Designing a Helical Binder for an Aha1-like Domain

A surface that mixes greasy and charged side chains poses a problem of balance: a binder must cover the nonpolar parts without crowding them, while leaving polar groups with partners or access to water. The target here was an Activator of Hsp90 ATPase homologue 1/2-like C-terminal domain-containing protein from Maritimibacter, and the binder was a 72-residue miniprotein. All structures and binding effects came from computed models of the interface, and none was measured.

Target sequence: MAKAATMIAAPPLVCYEAFATPDRMTEFWFPRVSGPIEKGVTLTWYVGTAPDAHPITVEVVEAMPGERIDIRWGDGTQMTDVSWTFIEKGPMTEVKVTETGFEGDEAAQAAQAIDSTGGFSQVLIAAKALIEHDVSINVVEDRAAG

Starting binder sequence: GEEEESDDDDDDDAEERLAEKMAPIKKLFEEFLEELKKYANDDDREYYEANKKAVEQVYEFFMKKLKKKAKQ

Structure prediction before any mutation:
Amino acid sequence: MAKAATMIAAPPLVCYEAFATPDRMTEFWFPRVSGPIEKGVTLTWYVGTAPDAHPITVEVVEAMPGERIDIRWGDGTQMTDVSWTFIEKGPMTEVKVTETGFEGDEAAQAAQAIDSTGGFSQVLIAAKALIEHDVSINVVEDRAAG
Amino acid sequence: GEEEESDDDDDDDAEERLAEKMAPIKKLFEEFLEELKKYANDDDREYYEANKKAVEQVYEFFMKKLKKKAKQ
């Protein structure tokens, strides 16, 4: 299981909307997305800024504003489960992301979970920077931008 | 180019404004890394090391990008 979490100095709904709305999410994570997160929709998130950027299929299983996001994502065939929770802790929100359903043997699943955990940590700190300071740290980069 | 060297006052102001933007972001990264220390035990060491490395890579990339943008 991949897992990452951080505390963000904002209300749960503000943190939720950073991931759920294209205008915010594209400032720190996927630079192009097909639409907002809504329960039951299938979206495409693009890995990069190029017109032919690699597409990720995203199936939205649950979307509870300020509380929870559940998706399945991948290439359309090999899919994993990603879940966000947003829990108010005084003036802060705990934003926690988990990923499960990795394929392969135990060693392959552990390696994928560690790698994914690192990626979600980068996403969470970028979200924290955007939400708390309106600073865009883009974690998905085209090689040309680099 | 060479015009940046002739505008020392502008360079100082740009560096100061960059430092002011960077200070809260540097603090944010320090806070995040401090949160990670709860995983700095023997049972979670691989998790801690992977996350620390990933976060440090984003910090270095972002700081390089900001310095490049400030020179434009």

The binder initially laid two helices against the site. Its first helix covered the target's I125, K128 and H133 and reached T6 on a strand, while its second ran past the target's T117, S121 and Q122 to loop residue I137. Each round mutated the baseline, meaning the best design so far, and was compared with it.

Round 1. The F29M variant was predicted to perform worse than the baseline. F29, in the binder's first helix, had packed against the target's I125 and I137. The variant could not be placed with confidence, so its new contacts were unknown. Methionine is nonpolar but narrow and flexible, and may have covered these isoleucines less well than a rigid ring. F29 stayed.

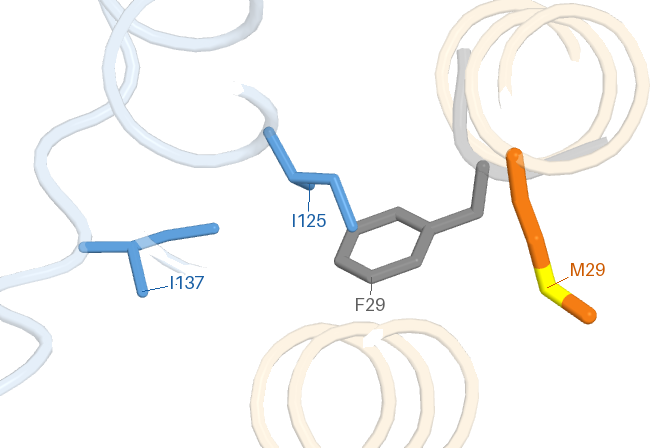
F29M near target I125 and I137, with the old side chain in gray, the new one in orange and target residues in blue. The close-ups each come from a single predicted structure, whose polar contacts are dashed; a bond that most other predictions lack is treated as absent in the text.

Round 2. With P24E, F29H and E31D together, computed binding weakened. In the first helix, P24 had rested on the target's H133, F29 on its isoleucines, and E31 had formed a salt bridge with its K128, close to the like-charged E132. No reliable pose emerged. The mutations added polarity at packing positions and shortened the acid's reach, but their effects could not be separated. None was kept.

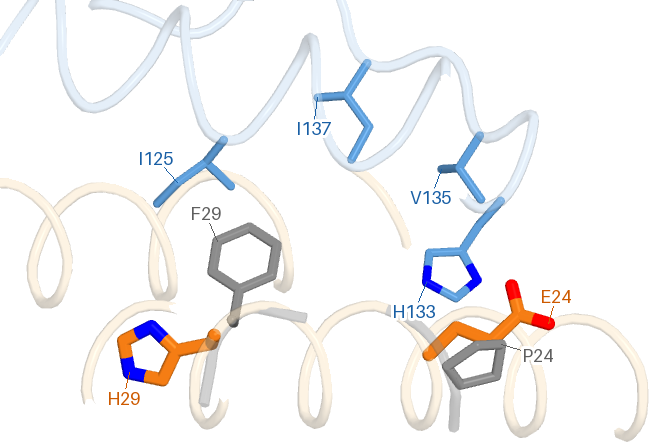
P24E and F29H with target I125, H133, V135 and I137.

Round 3. Predicted affinity for the L28W variant fell sharply. L28, in the first helix, had sat against the target's I125, K128 and A129. The variant's placement was uncertain, but a plausible reading was that tryptophan's double ring was too large for a position so close to the target helix. The baseline stood.

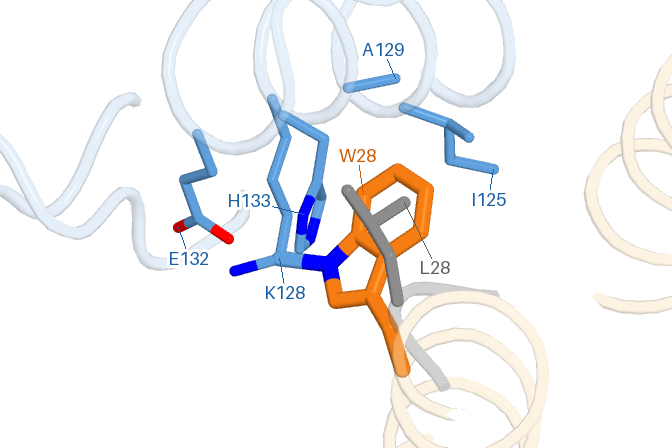
L28W beside target I125, K128, A129, E132 and H133.

Round 4. The combination of E31L, F32M and E35I was probably a much worse binder, according to the model. Along the first helix, E31 had paired with the target's K128, F32 had covered its T6, S121, L124 and I125, and E35 had hydrogen-bonded to its T6. Leucine and isoleucine side chains cannot make those polar interactions, and methionine lacks the flat ring. With no dependable pose, the loss could not be assigned to one mutation, and all were dropped.

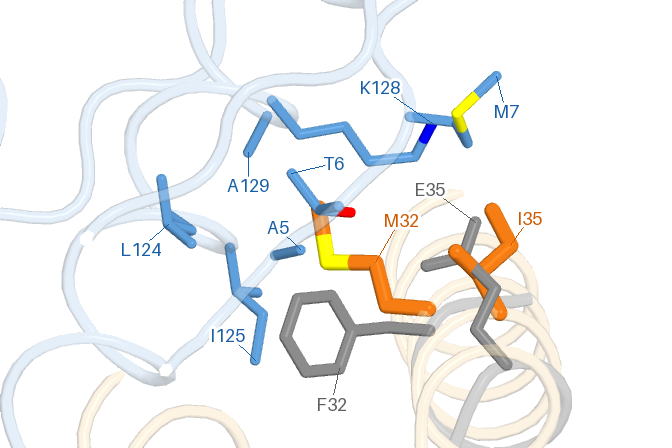
F32M and E35I near target T6, M7, L124, I125 and K128.

Round 5. A variant carrying F32I, E35K and E46S was expected to lose much of its affinity. It replaced the ring at binder position 32, reversed the charge facing the target's T6, and shortened E46, which had leaned on the target's I114 from the second helix. The modelled arrangement was too uncertain to show which mattered most. The baseline was retained.

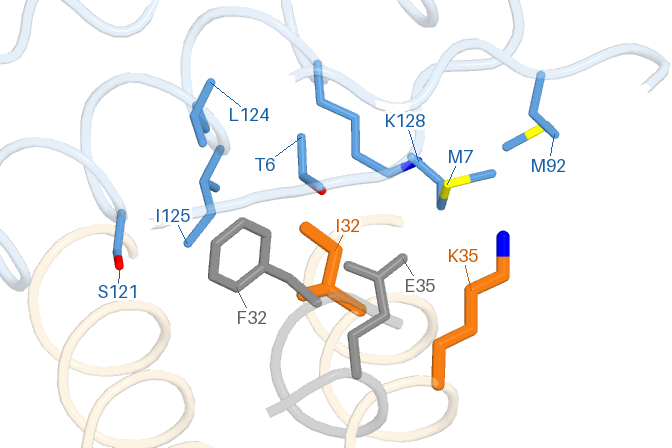
F32I and E35K near target T6, M7, S121, L124 and I125.

Round 6. Y47E, A54H and F62N were evaluated together and hurt predicted binding badly. In the second helix, Y47 had hydrogen-bonded to the backbone of the target's K3 and touched its T117, A54 had nestled against its G118 and Q122, and F62 had covered its V135 and I137. No trustworthy pose was found. Lost aromatic packing or added bulk at position 54 could have contributed, and the set was discarded.

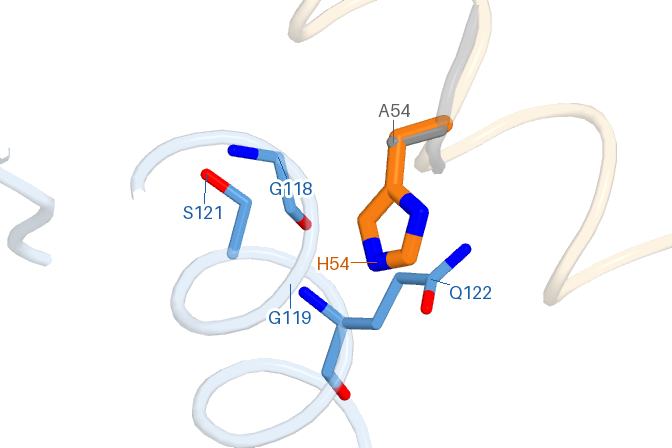
A54H overlaid on the earlier design's pose, with target G118, G119, S121 and Q122.

Round 7. The I25L variant was predicted to perform on par with the baseline. I25, in the first helix, had packed on the target's H133 and V135, whereas L25 held no persistent contact. Binder E31 also lost its salt bridge to target K128, while binder Y47 picked up target M1. These shifts may have offset one another or mattered little. I25 remained.

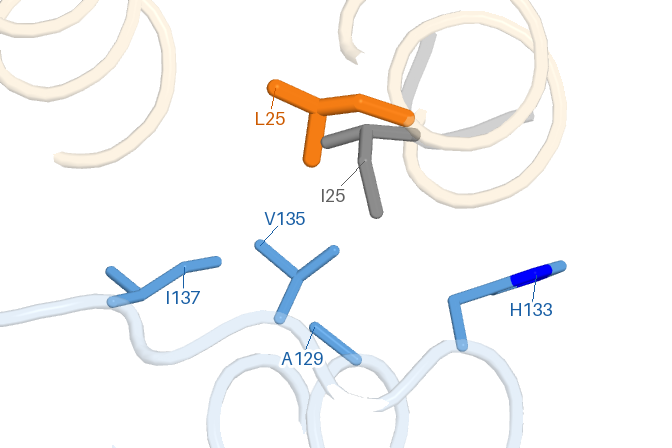
I25L near target A129, H133, V135 and I137.

Round 8. With A54M, computed binding weakened greatly. A54 had packed against the target's G118 and Q122, with a backbone hydrogen bond to Q122, and the variant had no well-defined pose. Because the target's glycine has no side chain, a partner helix can approach it closely. A long methionine probably obstructed that approach, as histidine may have done in round 6. The mutation was dropped.

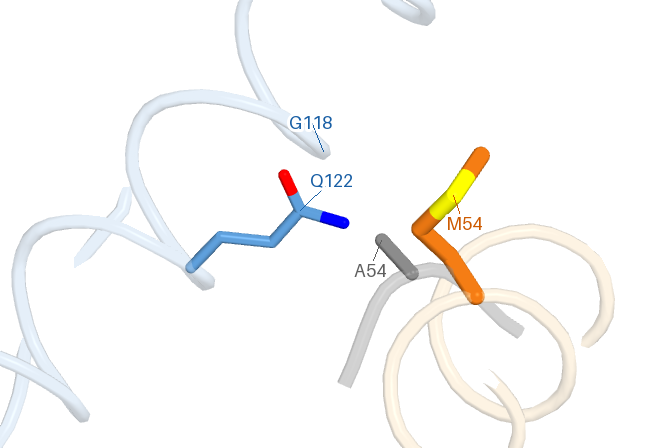
A54M overlaid on the earlier design's pose, with target G118 and Q122.

Round 9. Predicted affinity for F29H alone went down. Where F29 had contacted the target's I125 and I137, the histidine variant could not be positioned reliably. Histidine preserves a ring but makes it smaller and more polar. Together with round 1, this suggested that the position preferred a group both broad and nonpolar, and F29 was kept.

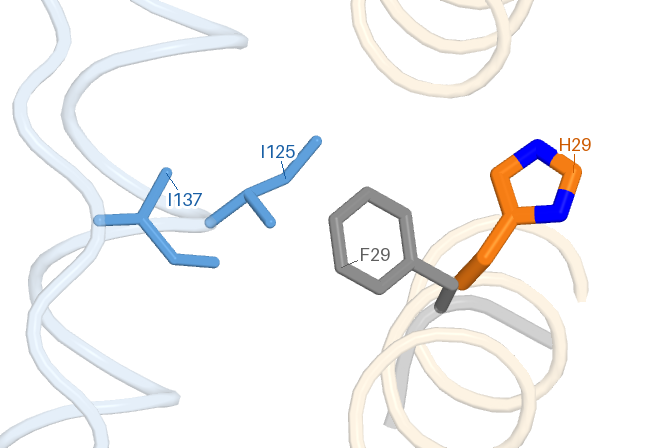
F29H with target I125 and I137.

Round 10. V58N probably made a worse binder, by the computed comparison. V58, in the second helix, had packed against the target's Q122. The variant gave no secure pose from which to read contacts. Asparagine could in principle hydrogen-bond to glutamine, but losing valine's nonpolar surface may have cost more. The baseline did not change.

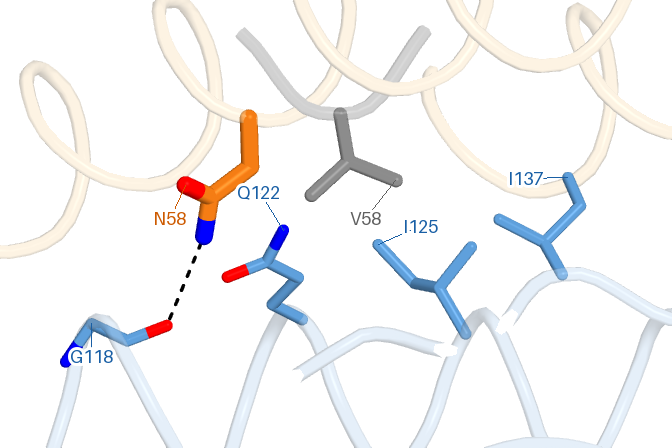
V58N near target G118, Q122, I125 and I137.

Round 11. The L28V variant was expected to gain affinity. L28 had touched the target's I125, K128 and A129, while V28 touched only K128. Elsewhere, binder E31 gained packing on target K128 and binder V55 on target I125, although binder I25 left target H133 and binder F32 left target L124. Taken with the tryptophan result, this suggested that less bulk let the helices settle more favorably. L28V entered the baseline.

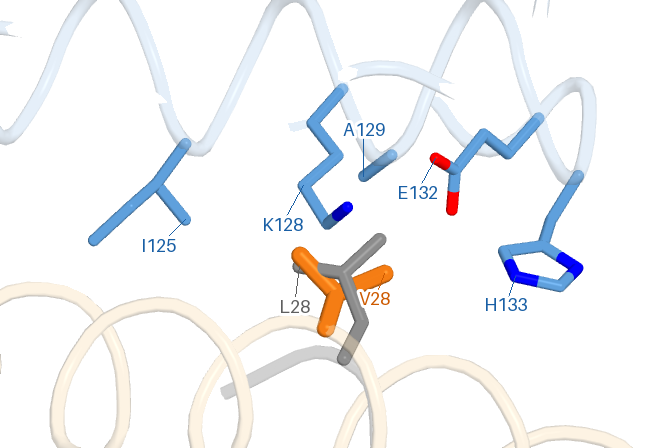
L28V beside target I125, K128, A129, E132 and H133.

Round 12. F62Q helped binding in the prediction. F62 had packed on the target's V135 and I137, and Q62 kept the I137 contact while adding a hydrogen bond to the target's D142. The binder's P24, V28 and N51 gained packing on the target's V135, I125 and S121, respectively, while binder F29 lost its isoleucine contacts. Glutamine probably suited this border between nonpolar and acidic surface by combining a carbon stalk with an amide tip. The shorter asparagine of round 6 had never been tested alone. F62Q was carried forward.

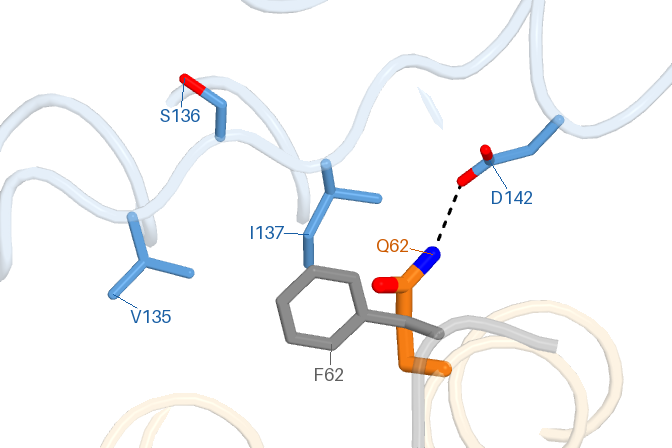
F62Q with target V135, S136, I137 and D142.

Round 13. The Y47L variant was predicted to perform worse than the baseline. Y47 had packed on the target's K3 and T117 and hydrogen-bonded to the K3 backbone, whereas L47 lay against the target's I114 and T117. Binder F29 regained target I125, and binder I25 lost target I137. Leucine apparently could not replace tyrosine's reach to the strand, so Y47 stayed.

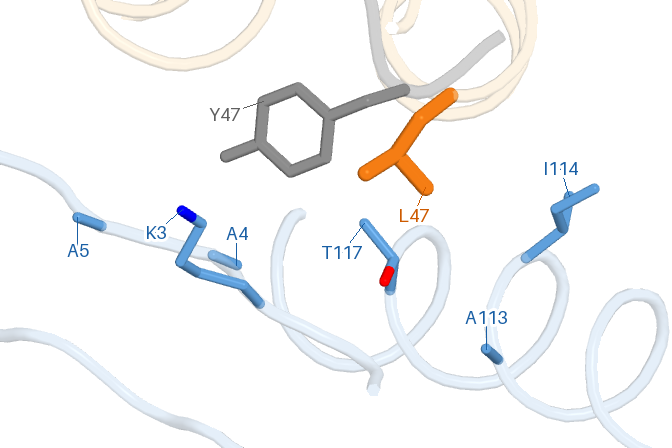
Y47L near target K3, A4, I114 and T117.

Round 14. With G1S, Y39F and A54G together, computed binding improved. Binder position 1, in a loop, had no lasting target contact before or after. Y39, in the first helix, had only grazed the target's K3, and F39 made no steady contact. G54 gave up alanine's packing on the target's G118 and Q122 but kept the backbone hydrogen bond to Q122. Binder N51 took over from Y47 in bonding to the target's K3 backbone. Target T117 exchanged binder Y47 for A50, and target I125 exchanged binder F32 for F29. A closer approach at glycine would fit round 8, but no variant isolated that mutation. All three joined the baseline.

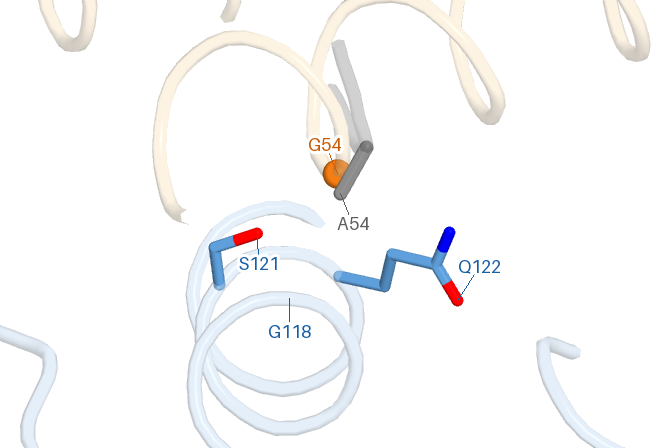
A54G facing target G118, S121 and Q122.

Round 15. Predicted affinity for E35K alone dropped steeply. E35 had packed on the target's T6 and M7 and hydrogen-bonded to T6 and the M7 backbone. K35 retained only packing on M7, and binder V55 lost its backbone bond to target S121. New packing by binder F32 on target L124 and I125, and a salt bridge from binder D44 to target K3, did not compensate. The likely reason was that lysine, like isoleucine in round 4, cannot accept hydrogen bonds through its side chain. E35 was retained.

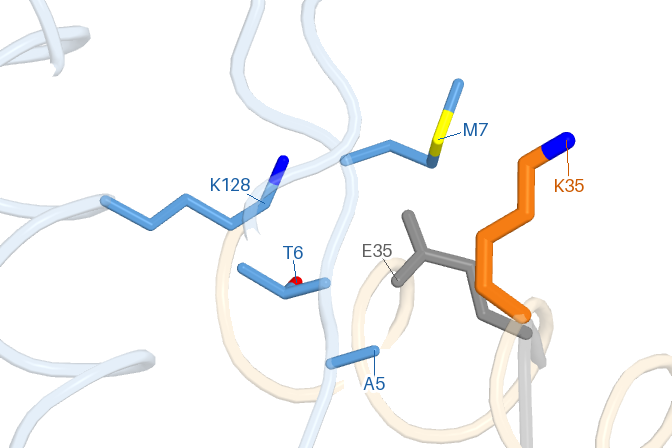
E35K near target A5, T6, M7 and K128.

Round 16. A50S was probably a neutral change for modelled binding. A50, in the second helix, had touched the target's I114 and T117, and S50 kept only T117. Binder V55 again lost its backbone bond to target S121, which suggested that this bond alone did not explain the drop in round 15. Serine seemed small enough to be tolerated, but it was not adopted.

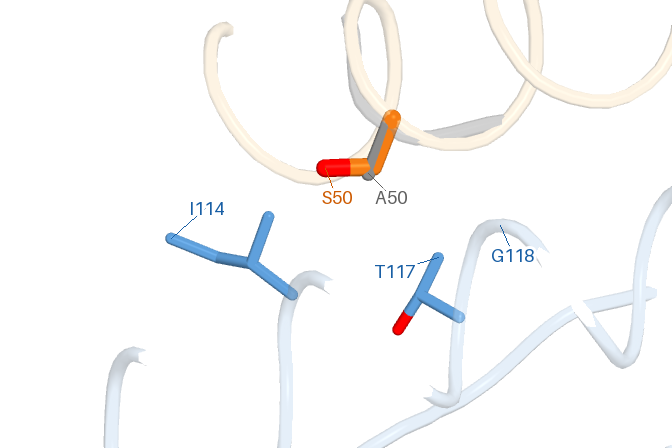
A50S with target I114, T117 and G118.

Round 17. A variant with Y47D, V55Q and F61R was expected to lose a great deal of affinity. In the second helix, D47 still touched the target's K3, as Y47 had. Q55 kept valine's contact with target I125 but lost its packing and backbone bond to target S121. F61 had rested on the target's D142 and G146, while R61 packed on its D142 and R143, bringing two positive charges close. Binder F32 regained target I125. Repulsion and lost packing were plausible causes, though they could not be separated, and the baseline stood.

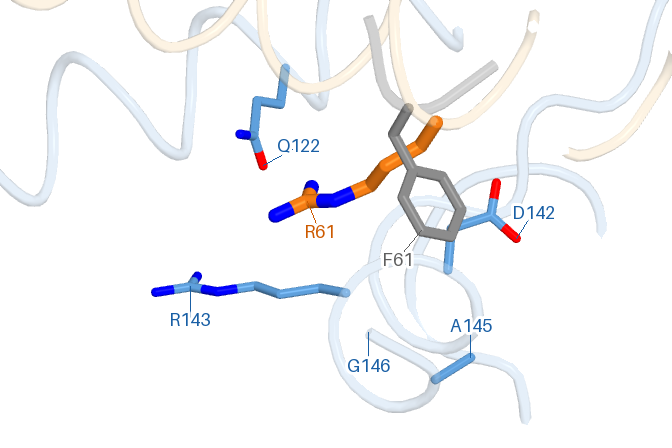
F61R near target D142, R143, A145 and G146.

The best design overall came from round 14 and carried G1S, L28V, Y39F, A54G and F62Q. It was predicted to bind far better than the starting design, with a confidently modelled interface.

Final binder sequence: SEEEESDDDDDDDAEERLAEKMAPIKKVFEEFLEELKKFANDDDREYYEANKKGVEQVYEFQMKKLKKKAKQ

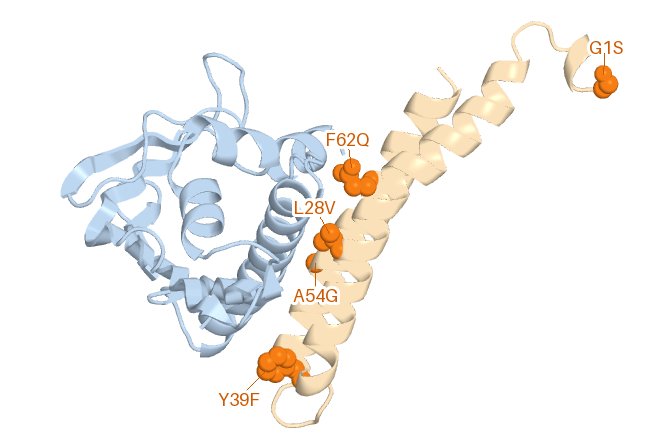
The whole final complex, with the target in pale blue, the binder in pale orange and side chains that differ from the start as orange spheres.

The predictions favored a binder that fitted closely against the target helix and made polar contacts around it. Nonpolar cover came from a compact valine at binder position 28, against target I125, K128 and A129, a phenylalanine at 29, against target I125, and a valine at 58, against target Q122, I125 and I137. Binder position 54, opposite target G118 and Q122, called for a very small side chain or none. Binder F32 and the salt bridge from binder E31 to target K128 also persisted, although neither residue was mutated alone.

At the edges, the predictions favored a hydrogen-bond-accepting glutamate at binder position 35 for target T6 and M7, a tyrosine at 47 reaching target K3, and a glutamine at 62 spanning target I137 and D142. Binder positions 25 and 50 tolerated conservative changes. The changes to avoid were bulk at binder positions 28 and 54, methionine or histidine at 29, asparagine at 58, leucine at 47, lysine at 35 and, more tentatively, a positive charge beside the target's R143.